# Swapping residues in a minibinder for SpoVG

Target, septation protein SpoVG from Bacteria candidate phyla (possibly a single domain): MQITEVKVFPAKENGRLKAYATIVFDNSFIIRDLKIIEGNKGHFVSMPSRRRKDGTFRDIVHPLNSETRQAIEDSVIKEYHNSVESV

Starting minibinder, 81 residues: SKKEYKLEDGDVYIYAFLDGDNVILAVEKKDGSGAYALEVPKSAKEKIKEALKAGSDEEKRKLFLKYKDELIELYRKIVNQ

Predicted complex (target, then binder):
């Protein structure tokens, strides 16, 4: 399973939320609403989540292994940096 | 004008910040080993949103210290997902 497309959409406000992202696997499966967030130790990627009845949120999509998590994060953050440089 | 608040507790930084009308809670390991974020529940959202937009740093600090244990509990749920 390979990431075949990444799109990054800048957030409206200046703050720790920098952008939203969409990823496509194998030109066949799309995940939307990932978030790129500026932390103290660099940028990180948050998975799409859904509100539960108790008011907490839970990921509706998440990688099942560290290799996939790293691949998603690396690809999304790389595309974010590319989009910032084109300005 | 800064629309966020940061706490430290043990091995994490805990942030609250705005994304439009939503409040985001983020937890980040101090050693850089991981981080996670989610939207704050509606039951707490309006209070935190008003604190982030309102006035003094002292009022922000007071409100976030009030919620400290709840924020740590949310962190534990995130880590154990």
């Amino acid at each position: 399973m390979q990431i075949t497309e990444v799109k990054v959409f800048p957030a409206k406000e200046n703050g720790r939320l920098k952008a939203y992202a969409t990823i496509v696997f194998d030109n066949s499966f799309i995940i939307r609403d990932l978030k790129i967030i500026e932390g103290n130790k660099g940028h990180f990627v948050s998975m799409p989540s859904r509100r539960r009845k108790d008011g907490t949120f839970r990921d509706i999509v998440h990688p099942l292994n560290s290799e996939t998590r790293q691949a998603i994060e690396d690809s999304v953050i790389k595309e974010y940096h590319n989009s910032v440089e084109s300005v | 004008s800064k629309k966020e608040y940061k706490l430290e507790d043990g091995d994490v930084y805990i942030y609250a910040f705005l994304d439009g009308d939503n409040v985001i809670l983020a937890v980040e390991k101090k050693d850089g080993s991981g981080a996670y974020a989610l939207e704050v529940p509606k039951s707490a959202k309006e209070k935190i949103k008003e604190a982030l937009k309102a006035g003094s740093d002292e009022e922000k600090r007071k409100l976030f210290l009030k919620y400290k244990d709840e924020l740590i509990e949310l962190y534990r749920k995130i880590v154990n997902q």

The site consists mainly of target strands, offering hydrophobic I37, F44 and F57, polar S46, and charged K35, R51 and D59. Its loops include R16, L17, N40 and K41.

All structures and binding effects here are inferred by computation, not observed. Every swap is in the binder, and each mutant is compared with the parent sequence, the best design so far. Initially that is the starting minibinder, which has no reliably modelled position on the target.

## Mutant 1

Q: What do L38→V and E39→P do in the binder's fourth strand?

A: Predicted affinity is lower, so the parent sequence stays. Valine shortens a hydrophobic side chain, while proline removes a charge and restricts the backbone. Neither design docks reliably, leaving no contacts to explain the decline.

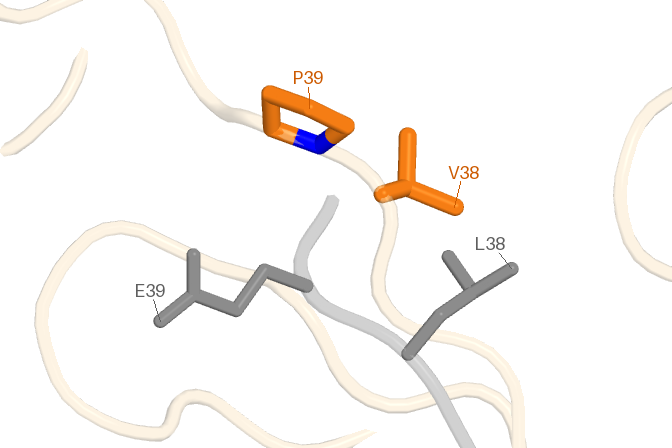
L38→V and E39→P, with the old binder overlaid on the new pose, old side chains gray, new ones orange, and no target residue (blue in close-ups) near enough to draw. Each close-up shows one of several predicted models, with close polar atoms joined by dashes; the text counts only contacts that most of the models share.

## Mutant 2

Q: What about the loop swaps V40→I and Q81→E?

A: Predicted affinity is essentially unchanged, and neither is kept. Both preserve much of the original shape, one adding a carbon and the other a negative charge. The binder's placement remains uncertain.

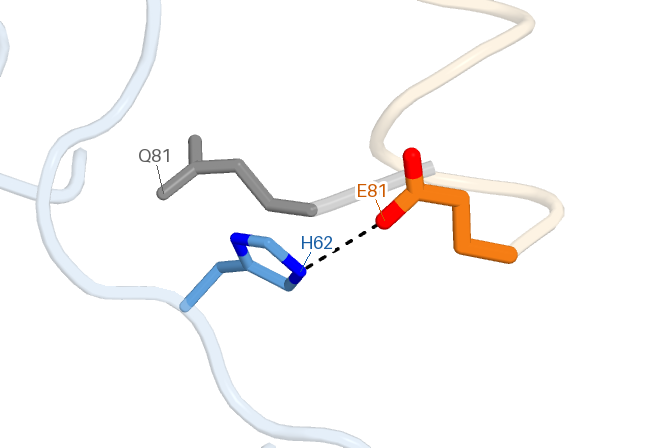
Q81→E near target H62, with the old binder overlaid on the new pose.

## Mutant 3

Q: How does A37→R, in the fourth strand, fare?

A: It is predicted to impair binding and is dropped. A methyl group gives way to a long, positive side chain, but without a dependable pose for either design, no particular contact can be blamed.

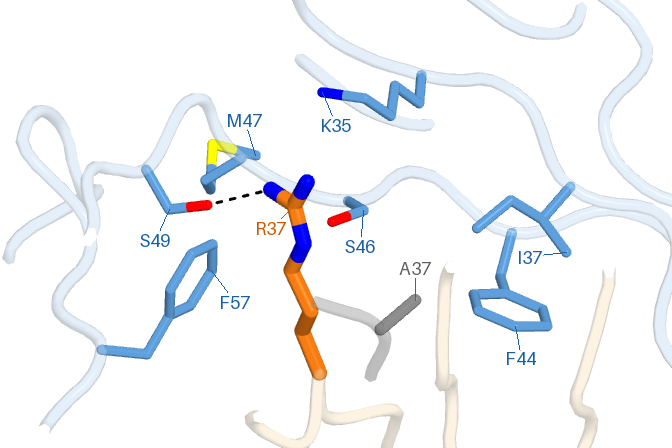
A37→R with target K35, I37, F44 and S46.

## Mutant 4

Q: What follows from E4→D, V40→H and P41→R, all in loops?

A: The predicted effect is negative, so the starting sequence remains the parent. The swaps shorten an acid, make a hydrophobic position polar and replace a rigid ring with a flexible, charged chain. Docking is still too uncertain to suggest a cause.

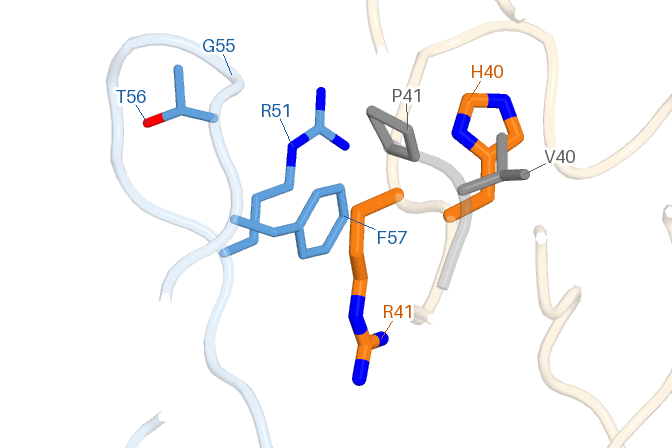
V40→H and P41→R with target R51, G55, T56 and F57.

## Mutant 5

Q: What happens with A35→G, Y36→K and L38→A along the fourth strand?

A: The modelled interface improves, and this becomes the parent sequence. A credible pose appears, with binder A38 resting against target F57. Binder G35 grazes target F44 and V45, while binder K36 brushes target F44, S46 and D59. Trimming bulk may let the strand approach the target, although no swap can be credited individually.

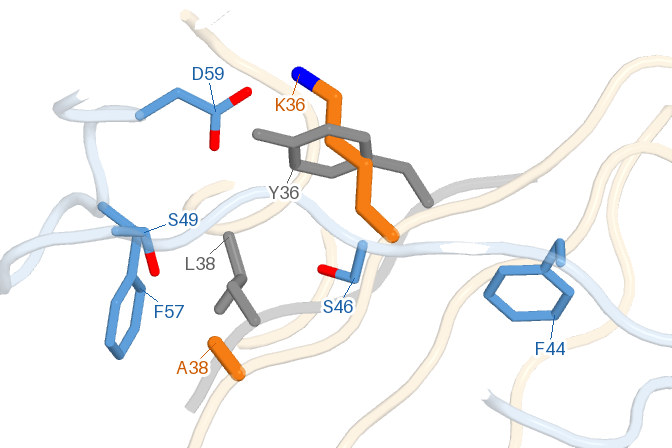
Y36→K and L38→A with target F44, S46, F57 and D59.

## Mutant 6

Q: How do K6→S in the first strand and A44→L in a loop affect the design?

A: Predicted affinity is higher, and both carry forward. Binder K6 hydrogen-bonded to target N40, whereas serine only skims target R16. Binder position 44 has no persistent target contact with either side chain.

Elsewhere, binder Y15, D19 and E39 settle against target N40, Y20 and F57, respectively. Binder E28, A37 and P41 lose packing with target N40, I37 and R51. The gain may reflect this rearrangement, but which swap drives it is unresolved.

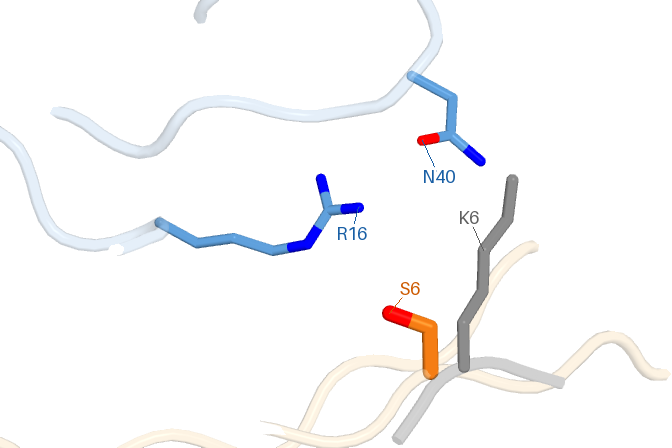
K6→S with target R16 and N40.

## Mutant 7

Q: What does A37→L do in the fourth strand?

A: Predicted affinity is much lower, and alanine stays. The backbone of binder A37 hydrogen-bonds to target S46, but with leucine the binder no longer docks reliably. Leucine has the same backbone groups, so the likely problem is a side chain too large for such a close approach.

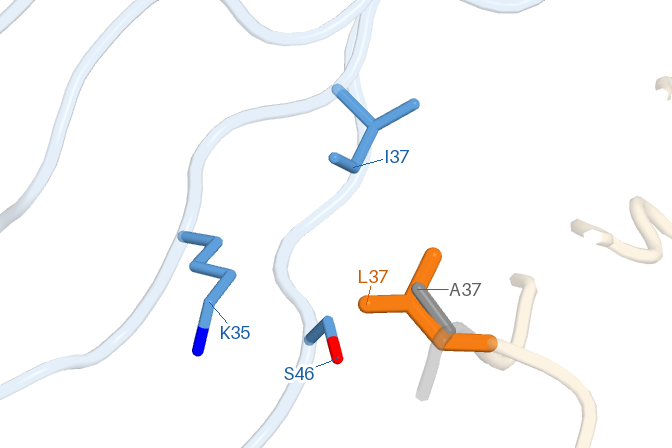
A37→L with target K35, I37 and S46.

## Mutant 8

Q: What is the effect of Y13→L in the second strand?

A: The modelled interface deteriorates sharply, so tyrosine is retained. Its ring lies against target N40 and K41, whereas leucine only grazes N40. Nearby, binder Y15 loses its contacts with target G39 and N40. A new salt bridge from binder K36 to target D59 and packing of binder A37 against target I37 do not compensate. The broad ring may support both this loop contact and its neighbour's.

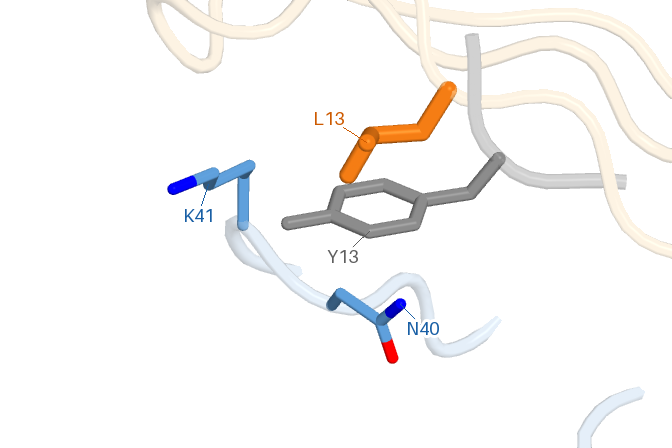
Y13→L with target N40 and K41.

## Mutant 9

Q: What comes of pairing A37→Y in the fourth strand with K77→F in the second helix?

A: The pair is predicted to impair binding severely and is discarded. The pose becomes unreliable, so neither binder A37's backbone bond to target S46 nor binder K77's glancing contact with target T56 has a clear successor. Crowding at position 37 would fit the leucine result, though the helix swap may contribute.

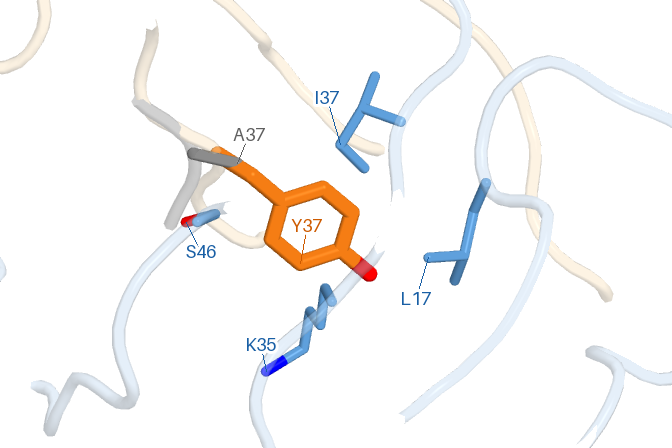
A37→Y with target L17, K35, I37 and S46.

## Mutant 10

Q: How does the binder respond to F17→L in the second strand, with E4→R and P41→V in loops?

A: The predicted effect is strongly negative, and the parent sequence stands. In the parent, binder E4 forms a salt bridge with target R16, binder F17 nestles against target R16, L17 and I37, and binder P41 meets target F57. The mutant has no dependable pose. Charge repulsion and lost aromatic surface are plausible causes, but the swaps cannot be separated.

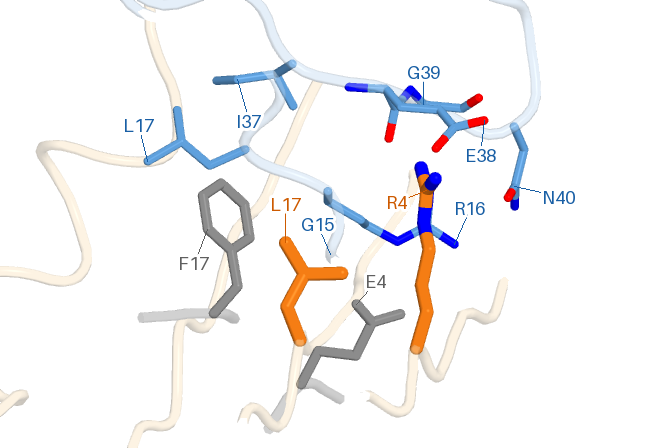
E4→R and F17→L near target R16, L17 and I37, with the mutant overlaid on the earlier design's pose.

## Mutant 11

Q: What about G35→F and A37→D in the fourth strand, plus L74→T in the second helix?

A: Predicted affinity is far lower, and none is kept. Previously, binder G35 skimmed target F44 and V45, binder A37 bonded through its backbone to target S46, and binder L74 brushed target F57. Now the placement is uncertain. A bulky ring and an acid may fit poorly where the strand runs close to the target, although no swap is isolated.

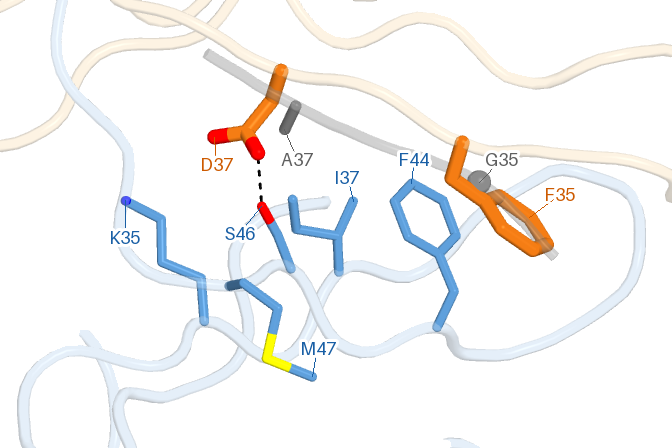
G35→F and A37→D with target K35, I37, F44 and S46.

## Mutant 12

Q: What do Y13→Q in the second strand and K36→V in the fourth produce?

A: They are predicted to impair binding greatly, leaving the parent unchanged. Glutamine hydrogen-bonds to target N40 but lacks tyrosine's packing with target N40 and K41. Valine, like lysine, makes only light contact around target F44.

Binder G20, A37 and P41 gain contacts, while binder D19 loses packing with target Y20 and binder Q81 loses its bonds to the backbone of target R58 and D59. As with leucine, the missing ring at position 13 is a likely factor, though the second swap clouds the comparison.

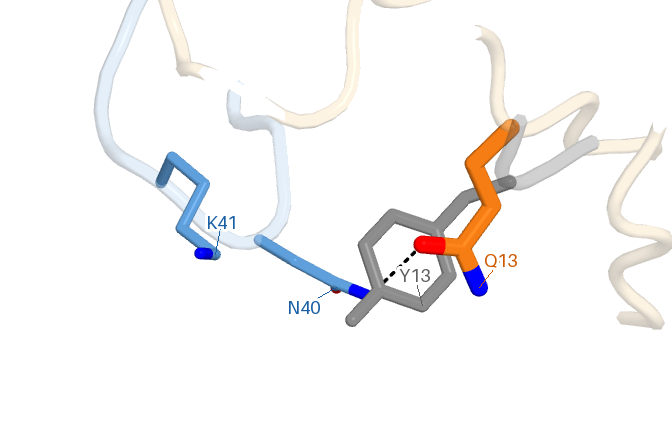
Y13→Q with target N40 and K41.

## Mutant 13

Q: What happens when the third strand receives A26→P and E28→D?

A: The modelled interface deteriorates badly, and both are dropped. Binder A26 lightly touched target I37 and F44. Binder E28 lay against target G39, K41 and F44, hydrogen-bonding to the backbone of target N40 and K41. The mutant cannot be placed reliably. Aspartate may be too short for those bonds, and proline may disrupt the strand by removing a backbone hydrogen-bond donor.

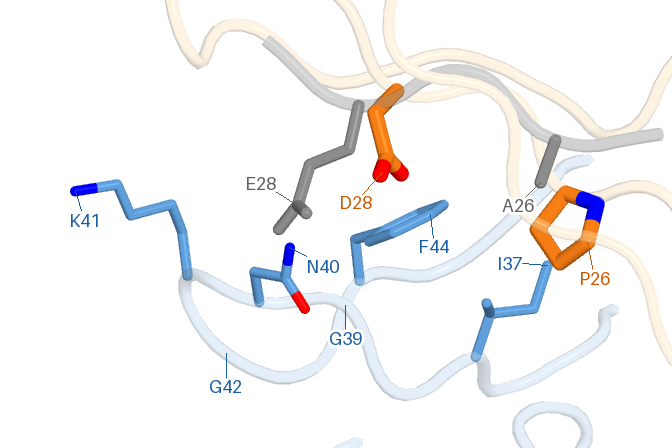
A26→P and E28→D near target I37, N40, K41 and F44, with the mutant overlaid on the earlier design's pose.

## Mutant 14

Q: How does Y15→D, in the second strand, turn out?

A: Predicted affinity is much lower, so tyrosine remains. It lay across target R16, G39 and N40 and hydrogen-bonded to that asparagine's backbone. Aspartate makes a salt bridge with target R16 and a hydrogen bond to target N40, but the binder shifts. Binder D19 loses target Y20, and binder E28 loses packing with target K41. Complementary charge apparently cannot replace the ring's surface and reach.

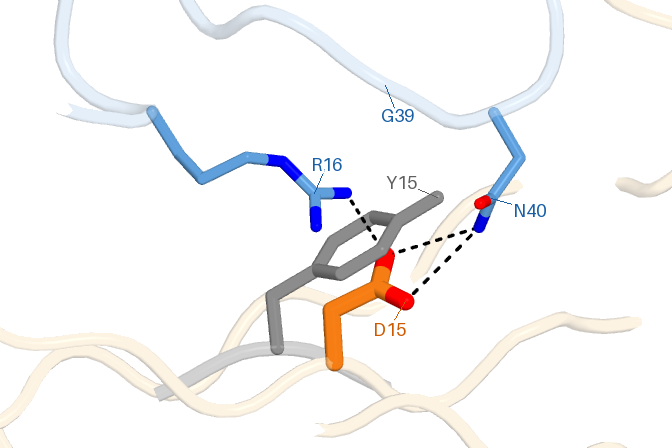
Y15→D with target R16, G39 and N40.

## Mutant 15

Q: What results from E4→G in a loop and E28→N in the third strand?

A: The predicted effect is negative, and both glutamates stay. Glycine gives up the packing and salt bridge with target R16. Asparagine still meets target F44 but loses the contacts along target G39, N40 and K41, perhaps because it is shorter and uncharged. Binder K3 gains a salt bridge with target E38 and a backbone bond to target R16, without offsetting the combined loss.

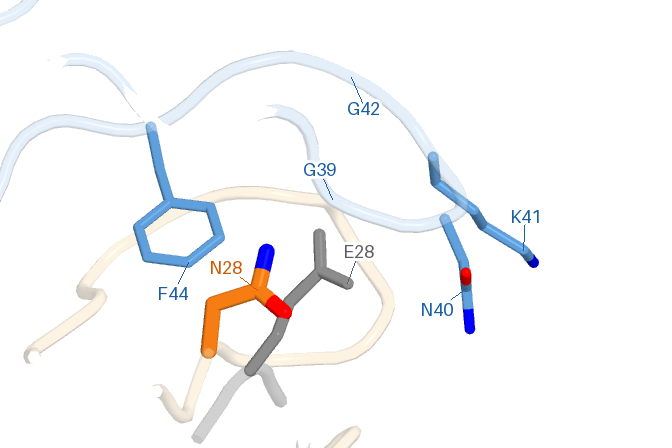
E28→N with target G39, N40, K41 and F44.

## Mutant 16

Q: What does the loop swap K42→E do?

A: Predicted affinity is about the same, and the swap is not adopted. Neither side chain touches the target consistently, which probably explains why reversing the charge matters so little here.

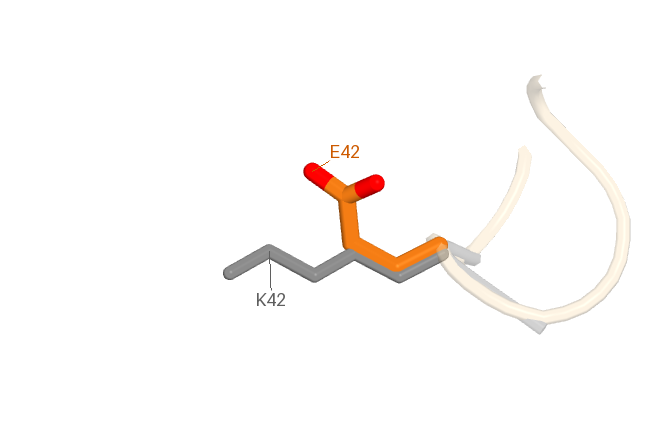
K42→E, with no target residue near enough to draw.

## Mutant 17

Q: What is the effect of E39→P alone in the fourth strand?

A: It is predicted to improve binding and joins the parent sequence. Like glutamate, proline sits against target F57, and its nonpolar ring may suit that aromatic surface better. Binder Y15 gains a hydrogen bond to target N40, and binder A26 and P41 settle against target F44 and T56. Binder A38 loses packing with target F57, and binder Q81 loses its bond to target R58.

Mutant 1 also contained this swap, but alongside L38→V and in a binder with no reliable pose, so context appears to matter.

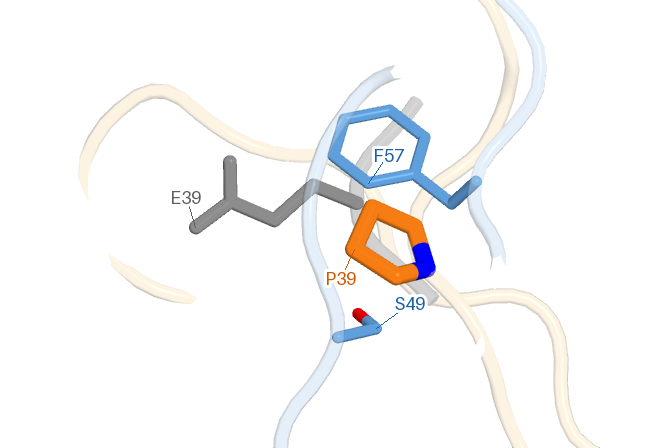
E39→P with target S49 and F57.

## Mutant 18

Q: How does K42→E in its loop fare together with L7→F in the first strand?

A: The modelled interface improves, giving a new parent sequence. Binder K42 only brushed target R51 and G55, whereas E42 rests against both and forms a backbone-to-backbone hydrogen bond with G55. An acid plausibly suits the nearby arginine. Binder position 7 has no lasting target contact before or after, while binder A26 gains packing with target I37.

Since K42→E alone was neutral before E39→P, any benefit from it may depend on that proline or on L7→F.

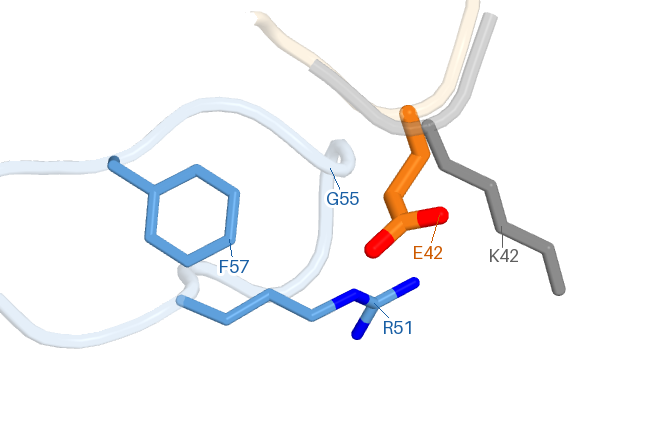
K42→E with target R51, G55 and F57.

## Mutant 19

Q: What follows from Y15→L in the second strand?

A: Predicted affinity is lower, and the parent sequence is kept. Leucine still lies against target R16 but loses tyrosine's packing with target G39 and N40 and its hydrogen bonding to N40. Binder S6 and A37 gain contacts, while binder D19 loses target Y20 and K35, and binder A26 loses target I37. Taken with the aspartate result, this suggests that the position needs both a ring and a polar tip.

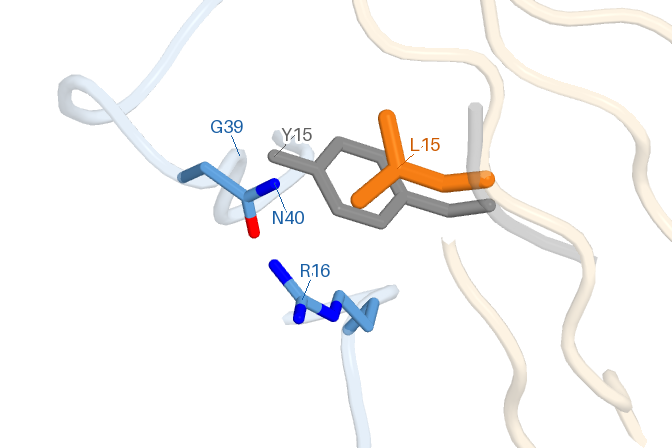
Y15→L with target R16, G39 and N40.

## What SpoVG asks of a binder

The best design is mutant 18, carrying K6→S, L7→F, A35→G, Y36→K, L38→A, E39→P, K42→E and A44→L. Its predicted affinity is far higher than the starting sequence's, and its interface is modelled with confidence.

Final sequence: SKKEYSFEDGDVYIYAFLDGDNVILAVEKKDGSGGKAAPVPESLKEKIKEALKAGSDEEKRKLFLKYKDELIELYRKIVNQ

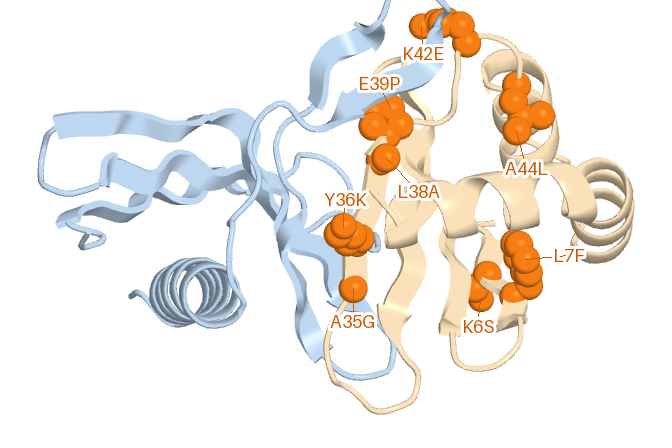
The final complex, with the target pale blue, the binder pale orange and side chains that differ from the start as orange spheres.

The predictions favor tyrosines at binder positions 13 and 15, covering the target's N40 loop. Binder F17 adds aromatic packing against target R16, L17 and I37, though it is never tested alone.

Acids also carry the modelled interface. Binder E4 pairs with target R16, binder D19 pairs with target K35 and bonds to target Y20, and binder E42 lies by target R51 and G55. Binder E28 reaches the backbone of target N40, K41 and G42, a role that seems to need glutamate's length. Binder Q81 bonds to the backbone of target D59.

Elsewhere, the predictions favor compact residues: binder A26 against target I37 and F44, binder P39 against target F57, binder P41 against target T56, and small side chains at binder positions 35, 37 and 38. The clearest things to avoid are enlarging binder A37 and trading either tyrosine for a smaller side chain, even one that offers a new salt bridge.